# Design review: an antibody Fv against a CBS domain-containing protein

The target is a CBS domain-containing protein from Chloroflexota, or possibly one domain of it.

Target sequence: MKLELVKNWMTHDVITITPETTLPEAHKLMADYRIRRLPVVKNGHLVGIVTRGDIRGAEASDATSLSVWELNYLLSNLKIKEIMTHHPIVISQEANIDEAAQLMLENKISGLPVVDYHGELVGIITESDIFRIVVQAWREVSADNVM

Starting Fv: VH: EVQLVQSGPELKKPGASVKVSCKASGYTFTDYKLNWVRQAPGQGLEWMGWIRADTGEPTYADDFKGRFVFSLDTSVSTAYLQISSLKAEDTAVYYCERGGDADNWGQGTLVTVSS VL: DIQVTQSPSSLSASVGDRVTITCITSTDEYYILNWYQQKPGKVPKLLISGATNLQPGVPSRFSGSGSGTDFTLTISSLQPEDVATYYCLQTNPDAYTFGQGTKVEIK

Modelled complex:
């Protein structure tokens, strides 16, 4: 397991947004691409992360005493920088998978943005990626035991 | 193997211009931005800025806005640093550096500005 | 602008000594901090990425620690080949900033 690097298992083609992206734009991107989280980048550098839960939470919290028109106006101008997780926990693409799993466990998070040596976003790794590794390792052990 | 090969040393007079090249190989040039770093004799490293290889868009550190121009030619995978109106304090080694999944520096280009 | 203050500016120590070099940054908003070694006449070499991640081929006597604004590079047992100038680098979306450097010598 110490020879398995994050870069070998991470998703490389990450869809991203900027701090100036509006909440409706981010919501549409998540729906169109069927994704649950969007890294937020500025000049290629990771500056935040937003989840589908963050967007749904922000939409729900504004719907109290406002008219439908007032609510739509406010939401259409809400920028992702106002709701995103600032200072997301990240991992290096050169890190071992066990380090990624440890960070997810310790911080109770399901996905980690992956950065290079300069803090630029290069990928994302998730609990599903960890589970795929575990499943593959169990199948290899079972095959060796049959042999 | 990733390599950054820079042009040779330059000796210039004050007021002249110089253009330093940094030729990249071993990777897809447009996938990474290139940094420029200056080191005057006996001094520390100074980040000058970067250029995005996918767009050609430069970003300059505050002290390097003006006489310093970053450019590139993607057809030959080469980045350039041009310094105009050279001053004696521009005497330094200039490095190009690529970030990403490896630590890659050019060998450095000594520019000497002397009367 | 972001400031990175590295200390000491120079030090002299004996072979086998424990050496510590510190960097203090003016902001904790962007926390990628790297450590570089530059031997005389050579290009800089990355030792530690992300404050704590030792690079392949770097001796285990090198370690990095710290978070937020305070960071430390430690050489647990100084060797003759460790004579160099050491730099920290803080990266962020708007600018990269090097520390002033620490020159390490053997006495």
């Amino acid at each position: 397991m110490k020879l398995e690097l994050v870069k070998n298992w991470m998703t490389h083609d990450v869809i991203t947004i900027t701090p100036e992206t509006t909440l409706p734009e981010a919501h549409k991107l998540m729906a169109d691409y069927r994704i649950r989280r969007l890294p937020v980048v500025k000049n290629g550098h990771l500056v935040g992360i937003v989840t589908r839960g963050d967007i749904r939470g922000a939409e729900a919290s504004d719907a109290t005493s406002l008219s439908v028109w007032e609510l739509n106006y406010l939401l259409s101008n809400l920028k992702i920088k106002e709701i995103m997780t600032h200072h997301p926990i990240v991992i290096s693409q050169e890190a071992n998978i066990d380090e990624a799993a440890q960070l997810m466990l310790e911080n109770k998070i399901s996905g980690l943005p992956v950065v290079d040596y300069h803090g630029e976003l290069v990928g994302i790794i998730t609990e599903s990626d960890i589970f795929r590794i575990v499943v593959q390792a169990w199948r290899e052990v079972s095959a060796d035991n049959v042999m | 193997e990733v390599q950054l090969v820079q042009s040779g040393p330059e000796l210039k007079k004050p007021g002249a211009s110089v253009k330093v090249s940094c030729k990249a190989s071993g990777y897809t040039f447009t996938d990474y931005k290139l940094n420029w770093v200056r080191q005057a004799p006996g001094q520390g490293l100074e980040w000058m800025g970067w250029i995005r290889a996918d767009t050609g868009e430069p970003t300059y550190a505050d002290d390097f806005k003006g006489r310093f121009v970053f450019s590139l030619d993607t057809s030959v995978s080469t980045a350039y640093l041009q310094i105009s109106s050279l001053k004696a304090e521009d005497t330094a080694v200039y490095y190009c550096e690529r970030g990403g999944d490896a630590d890659n520096w050019g060998q450095g280009t000594l520019v000497t500005v002397s009367s | 602008d972001i400031q990175v203050t590295q200390s000491p500016s120079s030090l002299s120590a004996s072979v086998g000594d424990r050496v510590t070099i510190t960097c203090i940054t003016s902001t904790d908003e962007y926390y990628i901090l790297n450590w570089y070694q530059q031997k005389p006449g050579k290009v800089p070499k990355l030792l530690i990425s992300g404050a704590t991640n030792l690079q392949p081929g770097v001796p285990s006597r090198f370690s990095g620690s710290g978070s937020g604004t305070d960071f430390t590079l430690t050489i647990s047992s100084l060797q003759p080949e460790d004579v160099a100038t050491y730099y920290c680098l803080q990266t962020n979306p708007d600018a990269y900033t090097f520390g002033q450097g620490t020159k390490v010598e053997i006495k």

The site is mostly strands and loops, notably the target's Lys42 to Val47 stretch and its Asp116 to Glu120 loop. Binder residues are labelled VH or VL, and unlabelled residues are the target's. Numbering is sequential along each chain, with no antibody scheme. All structures and binding effects are model predictions, which experiments might not reproduce.

## Valine in place of VL Ser49

This framework serine rests against Tyr117. In the valine variant, predicted recognition is poorer than in the parent sequence, the best design so far, so serine stays. The model cannot place this variant reliably, which leaves crowding by the branched side chain only a guess.

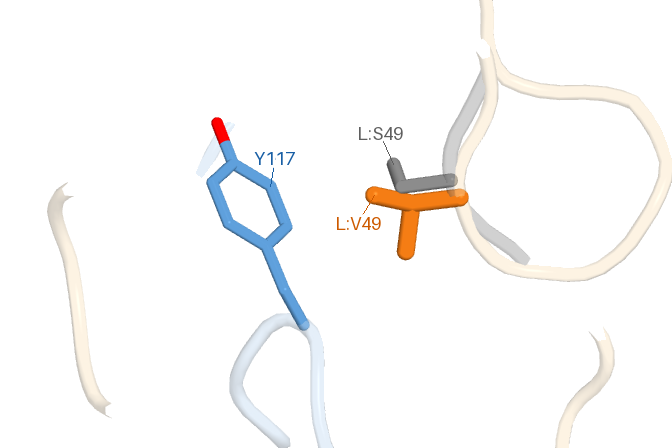
Valine (orange) in place of VL Ser49 (gray), overlaid on the parent's pose beside target Tyr117 (blue). Here and below, any dashes link polar atoms that lie close in one sampled model; the description keeps to bonds found in a majority of the models.

## Lysine in place of VL Leu89

This CDR-L3 leucine grazes His118. With lysine, predicted affinity shows little departure from the parent sequence, and leucine stays. The lysine hydrogen-bonds to His118, and VH Lys33 to the Asn43 backbone. The cost of partly burying a charge may cancel these gains.

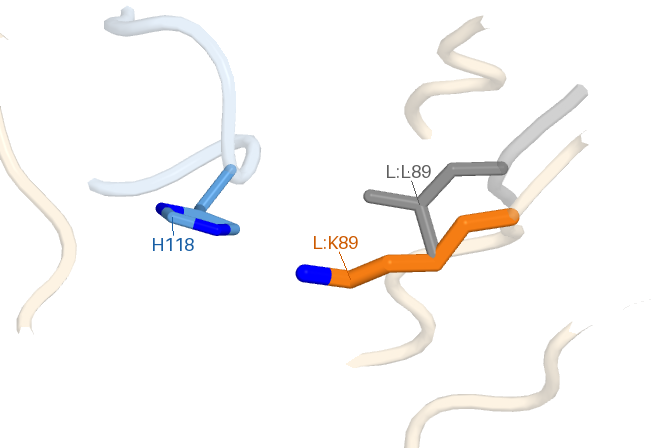
Lysine in place of VL Leu89, with target His118.

## Arginine in place of VL Asn53

This CDR-L2 asparagine makes no lasting contact with the target. Arginine helps predicted binding and is carried forward. It lies against Ser92 and Ala95 and forms a salt bridge with helical Glu99, so its reach and charge probably both matter. Elsewhere, VH Trp50 gains contact with Asn43, and VL Tyr30 hydrogen-bonds to His86.

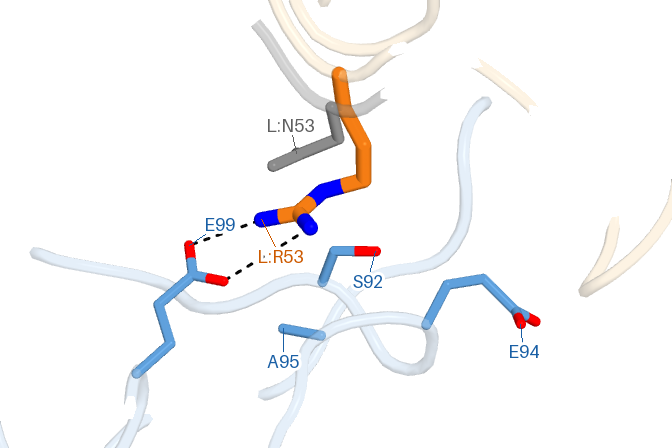
Arginine in place of VL Asn53, with target Ser92, Glu94, Ala95 and Glu99.

## Phenylalanine in place of VL Ile32

In CDR-L1, the isoleucine sits against His118 and Gly119. The variant is predicted to bind much like the parent sequence and is set aside. The ring meets Val90, Val115 and Gly119, but VH Trp50 loses Asn43 and VL Arg53 loses Ala95, while contacts around Tyr117 rearrange. This looks like an even trade.

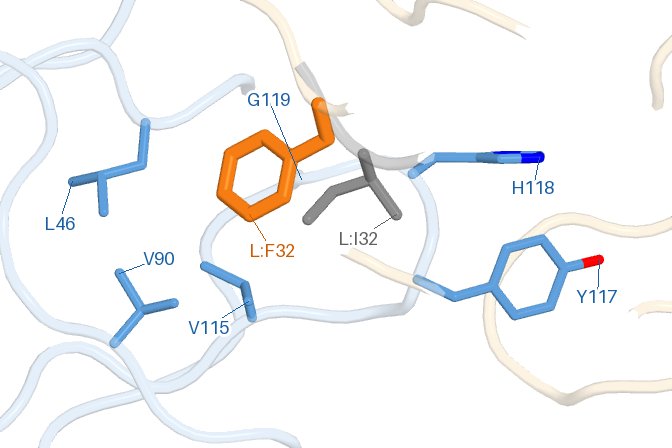
Phenylalanine in place of VL Ile32, with target Val90, Val115, His118 and Gly119.

## Alanine in place of VL Pro93

This CDR-L3 proline touches Lys42, His45 and Val47 and makes a backbone hydrogen bond to Asn43. Modelled affinity improves over the parent sequence, and alanine is adopted.

Alanine keeps these contacts except Val47, and neighbouring VL Asn92 gains a backbone hydrogen bond to His45. VL Tyr30 leaves His86 and meets Leu46. Removing proline's constraint may let the loop settle more comfortably.

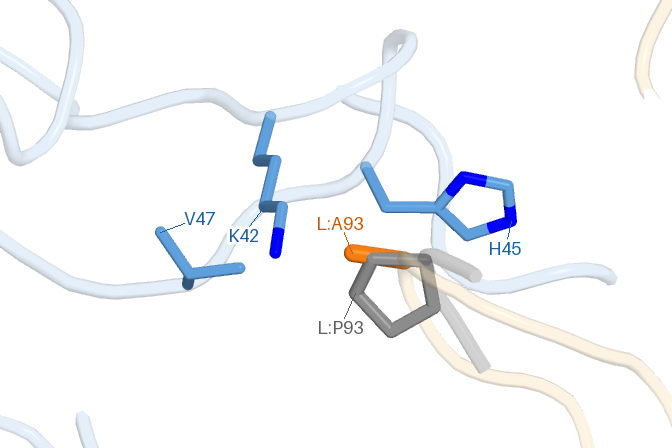
Alanine in place of VL Pro93, with target Lys42, His45 and Val47.

## Tyrosine in place of VL Arg53

The arginine contacts Ser92 and Ala95 and pairs with Glu99. With tyrosine included, the binder is expected to underperform the parent sequence, so arginine stays. Tyrosine preserves the packing but offers Glu99 only a hydrogen bond, suggesting that the charge is valuable. Packing is also lost between VH Lys33 and Glu120, and between VL Tyr30 and Leu46.

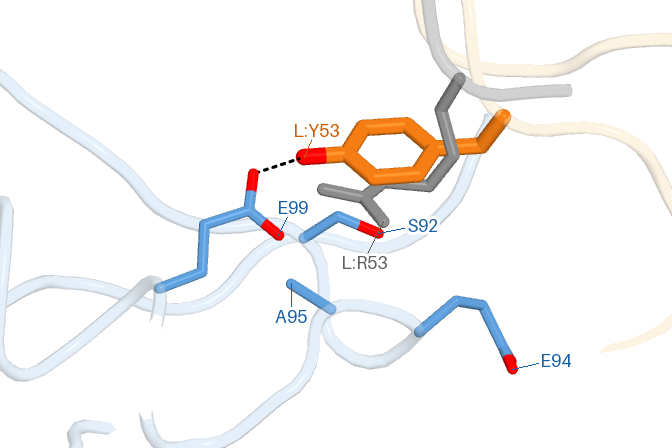
Tyrosine in place of VL Arg53, with target Ser92, Glu94, Ala95 and Glu99.

## Asparagine in place of VH Ala102, valine in place of VL Tyr30

The CDR-H3 alanine makes a backbone hydrogen bond to Tyr117, while the CDR-L1 tyrosine covers Leu46, Pro88 and Val90. In this variant, computed recognition roughly equals that of the parent sequence, and neither mutation is kept. Asparagine only brushes Tyr117, and valine leans on His87 instead. The contacts do not explain why the losses cost so little.

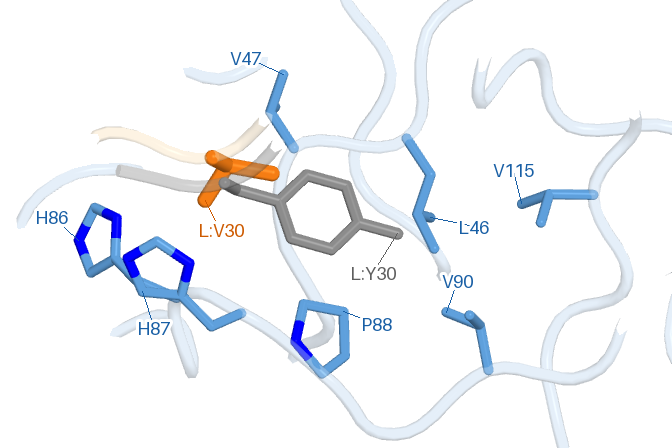
Valine in place of VL Tyr30, with target Leu46, His87, Pro88 and Val90.

## Leucine in place of VH Trp50

This CDR-H2 tryptophan lies against Asn43 and His45. Predicted affinity declines from the parent sequence, so tryptophan remains. Leucine holds no consistent contact, probably because it cannot span the same gap. Backbone hydrogen bonds from VH Gly100 to Asp116 and from VL Asn92 to His45 also disappear.

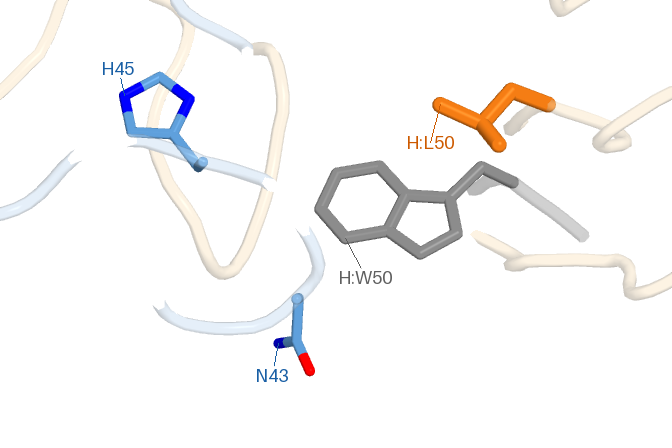
Leucine in place of VH Trp50, with target Asn43 and His45.

## Glutamine in place of VH Ala102

Here the alanine, with its backbone bond to Tyr117, is mutated alone. Glutamine leaves predicted binding essentially unchanged and is not adopted. Like asparagine, it merely skims Tyr117, suggesting that this particular bond is dispensable.

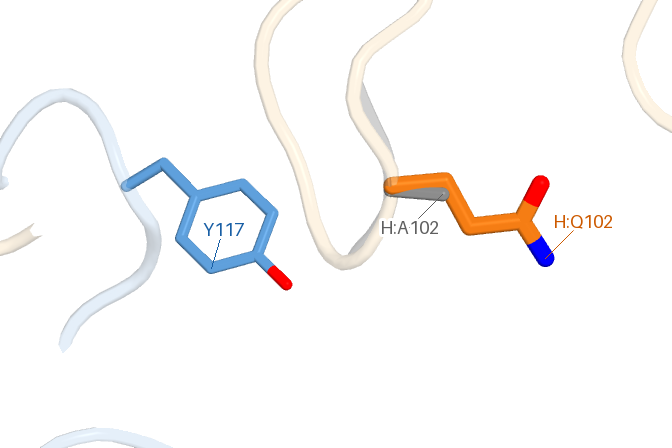
Glutamine in place of VH Ala102, with target Tyr117.

## Glycine in place of VL Asp94

This CDR-L3 aspartate forms a salt bridge with Lys42. The glycine variant is predicted to bind far more loosely and is dropped. No dependable structure emerges. Glycine cannot pair with lysine and may also make the loop too flexible, and either could contribute.

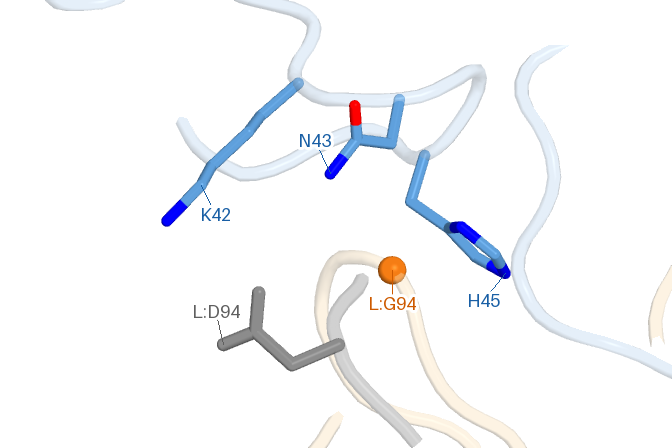
Glycine in place of VL Asp94, with target Lys42, Asn43 and His45.

## Phenylalanine in place of VH Gly99

This CDR-H3 glycine lightly touches Asp116, Tyr117 and His118. Computed affinity is greatly diminished versus the parent sequence, so glycine stays.

The ring contacts His45, His118 and Glu120, and VH Asp103 meets Tyr117, but VH Gly100 loses its backbone bond to Asp116. Despite the added packing, the bulk probably distorts a loop that needs glycine's small size or backbone freedom.

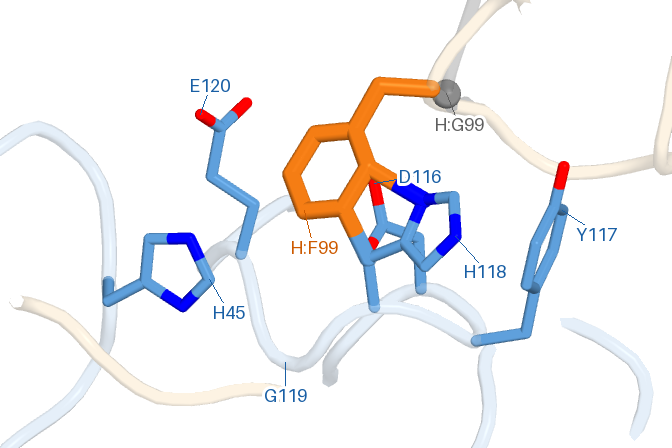
Phenylalanine in place of VH Gly99, with target His45 and the Asp116 to Glu120 loop.

## Glutamate in place of VH Asp103, phenylalanine in place of VL Tyr30

The CDR-H3 aspartate scarcely reaches Tyr117, and the tyrosine rests on Leu46, Pro88 and Val90. With both mutations included, the binder is expected to outbind the parent sequence, and both are carried forward.

Glutamate packs against Tyr117 and makes a backbone hydrogen bond to it. Phenylalanine covers the same nonpolar patch as tyrosine, which may suit a ring without a hydroxyl. Neither mutation is tested alone, so the credit cannot be assigned.

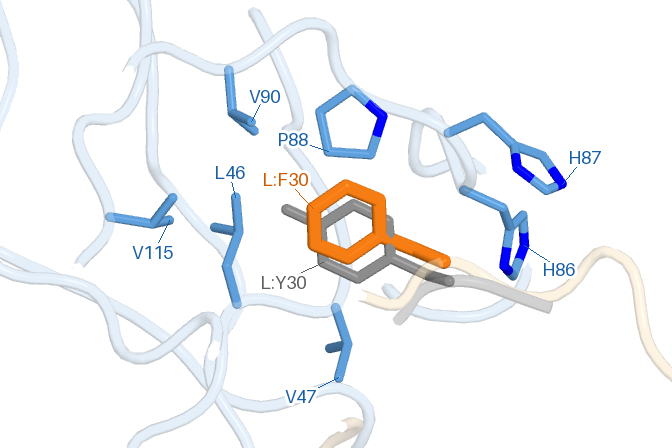
Phenylalanine in place of VL Tyr30, with target Leu46, Pro88 and Val90.

## Serine in place of VH Lys33

This CDR-H1 lysine hydrogen-bonds to His45 and the Asn43 backbone, and lies against Glu120 in a salt bridge. In the serine variant, predicted recognition is about equal to that of the parent sequence, which is retained. Serine hydrogen-bonds to Glu120, and a new salt bridge between VH Asp101 and Lys7 may help compensate.

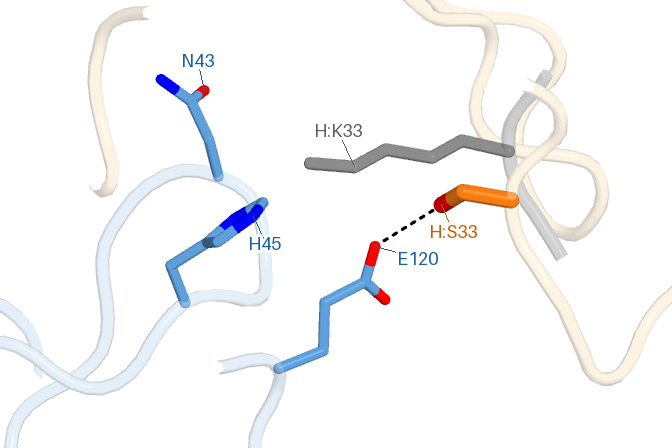
Serine in place of VH Lys33, with target Asn43, His45 and Glu120.

## Aspartate in place of VL Glu29

This CDR-L1 glutamate has only marginal contact with His87. Modelled affinity shows no real departure from the parent sequence, and glutamate stays. Aspartate is equally peripheral and keeps the charge, which probably explains the tie.

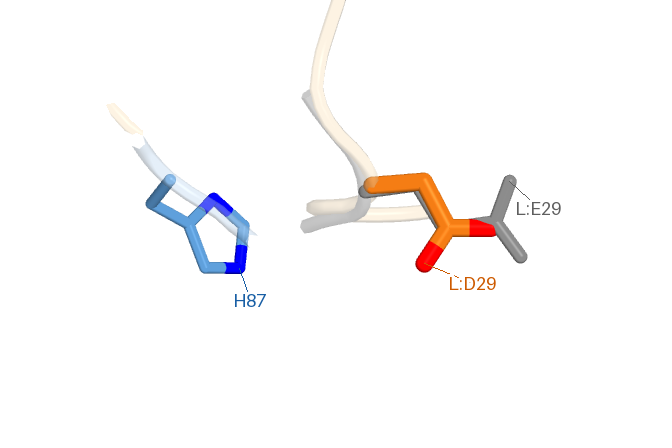
Aspartate in place of VL Glu29, with target His87.

## The final design and what the target wants

The best design carries VH Glu103 with VL Phe30, VL Arg53 and VL Ala93. Its predicted binding is far better than the starting Fv's, with moderate confidence in the modelled interface.

Final Fv: VH: EVQLVQSGPELKKPGASVKVSCKASGYTFTDYKLNWVRQAPGQGLEWMGWIRADTGEPTYADDFKGRFVFSLDTSVSTAYLQISSLKAEDTAVYYCERGGDAENWGQGTLVTVSS VL: DIQVTQSPSSLSASVGDRVTITCITSTDEFYILNWYQQKPGKVPKLLISGATRLQPGVPSRFSGSGSGTDFTLTISSLQPEDVATYYCLQTNADAYTFGQGTKVEIK

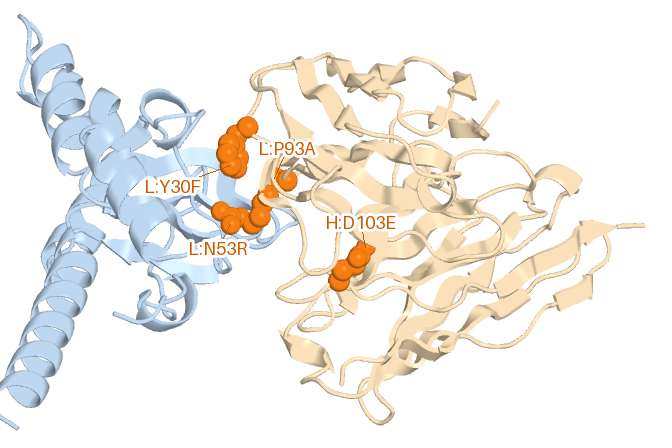
The final complex, with the target pale blue, the binder pale orange and the mutated side chains as orange spheres.

The modelled interface centres on Tyr117 and His118, held by CDR-H3 together with VL Asn34, VL Leu46, VL Thr91 and VL Tyr96. Around this loop, the predictions favor keeping the small VH Gly99 and VL Ser49. Farther out, they favor complementary charges: VL Arg53 for Glu99 and VL Asp94 for Lys42. Near Asn43 and His45, they prefer the large ring of VH Trp50 and VL Ala93 over proline. VL Phe30 on the nonpolar patch and VH Glu103 beside Tyr117 are supported as a pair.

The predictions argue against adding bulk at VH Gly99 or VL Ser49, shrinking VH Trp50, or removing either VL salt bridge. Not every salt bridge appears essential, since VH Lys33 tolerates serine, and new contacts alone do not ensure better predicted binding.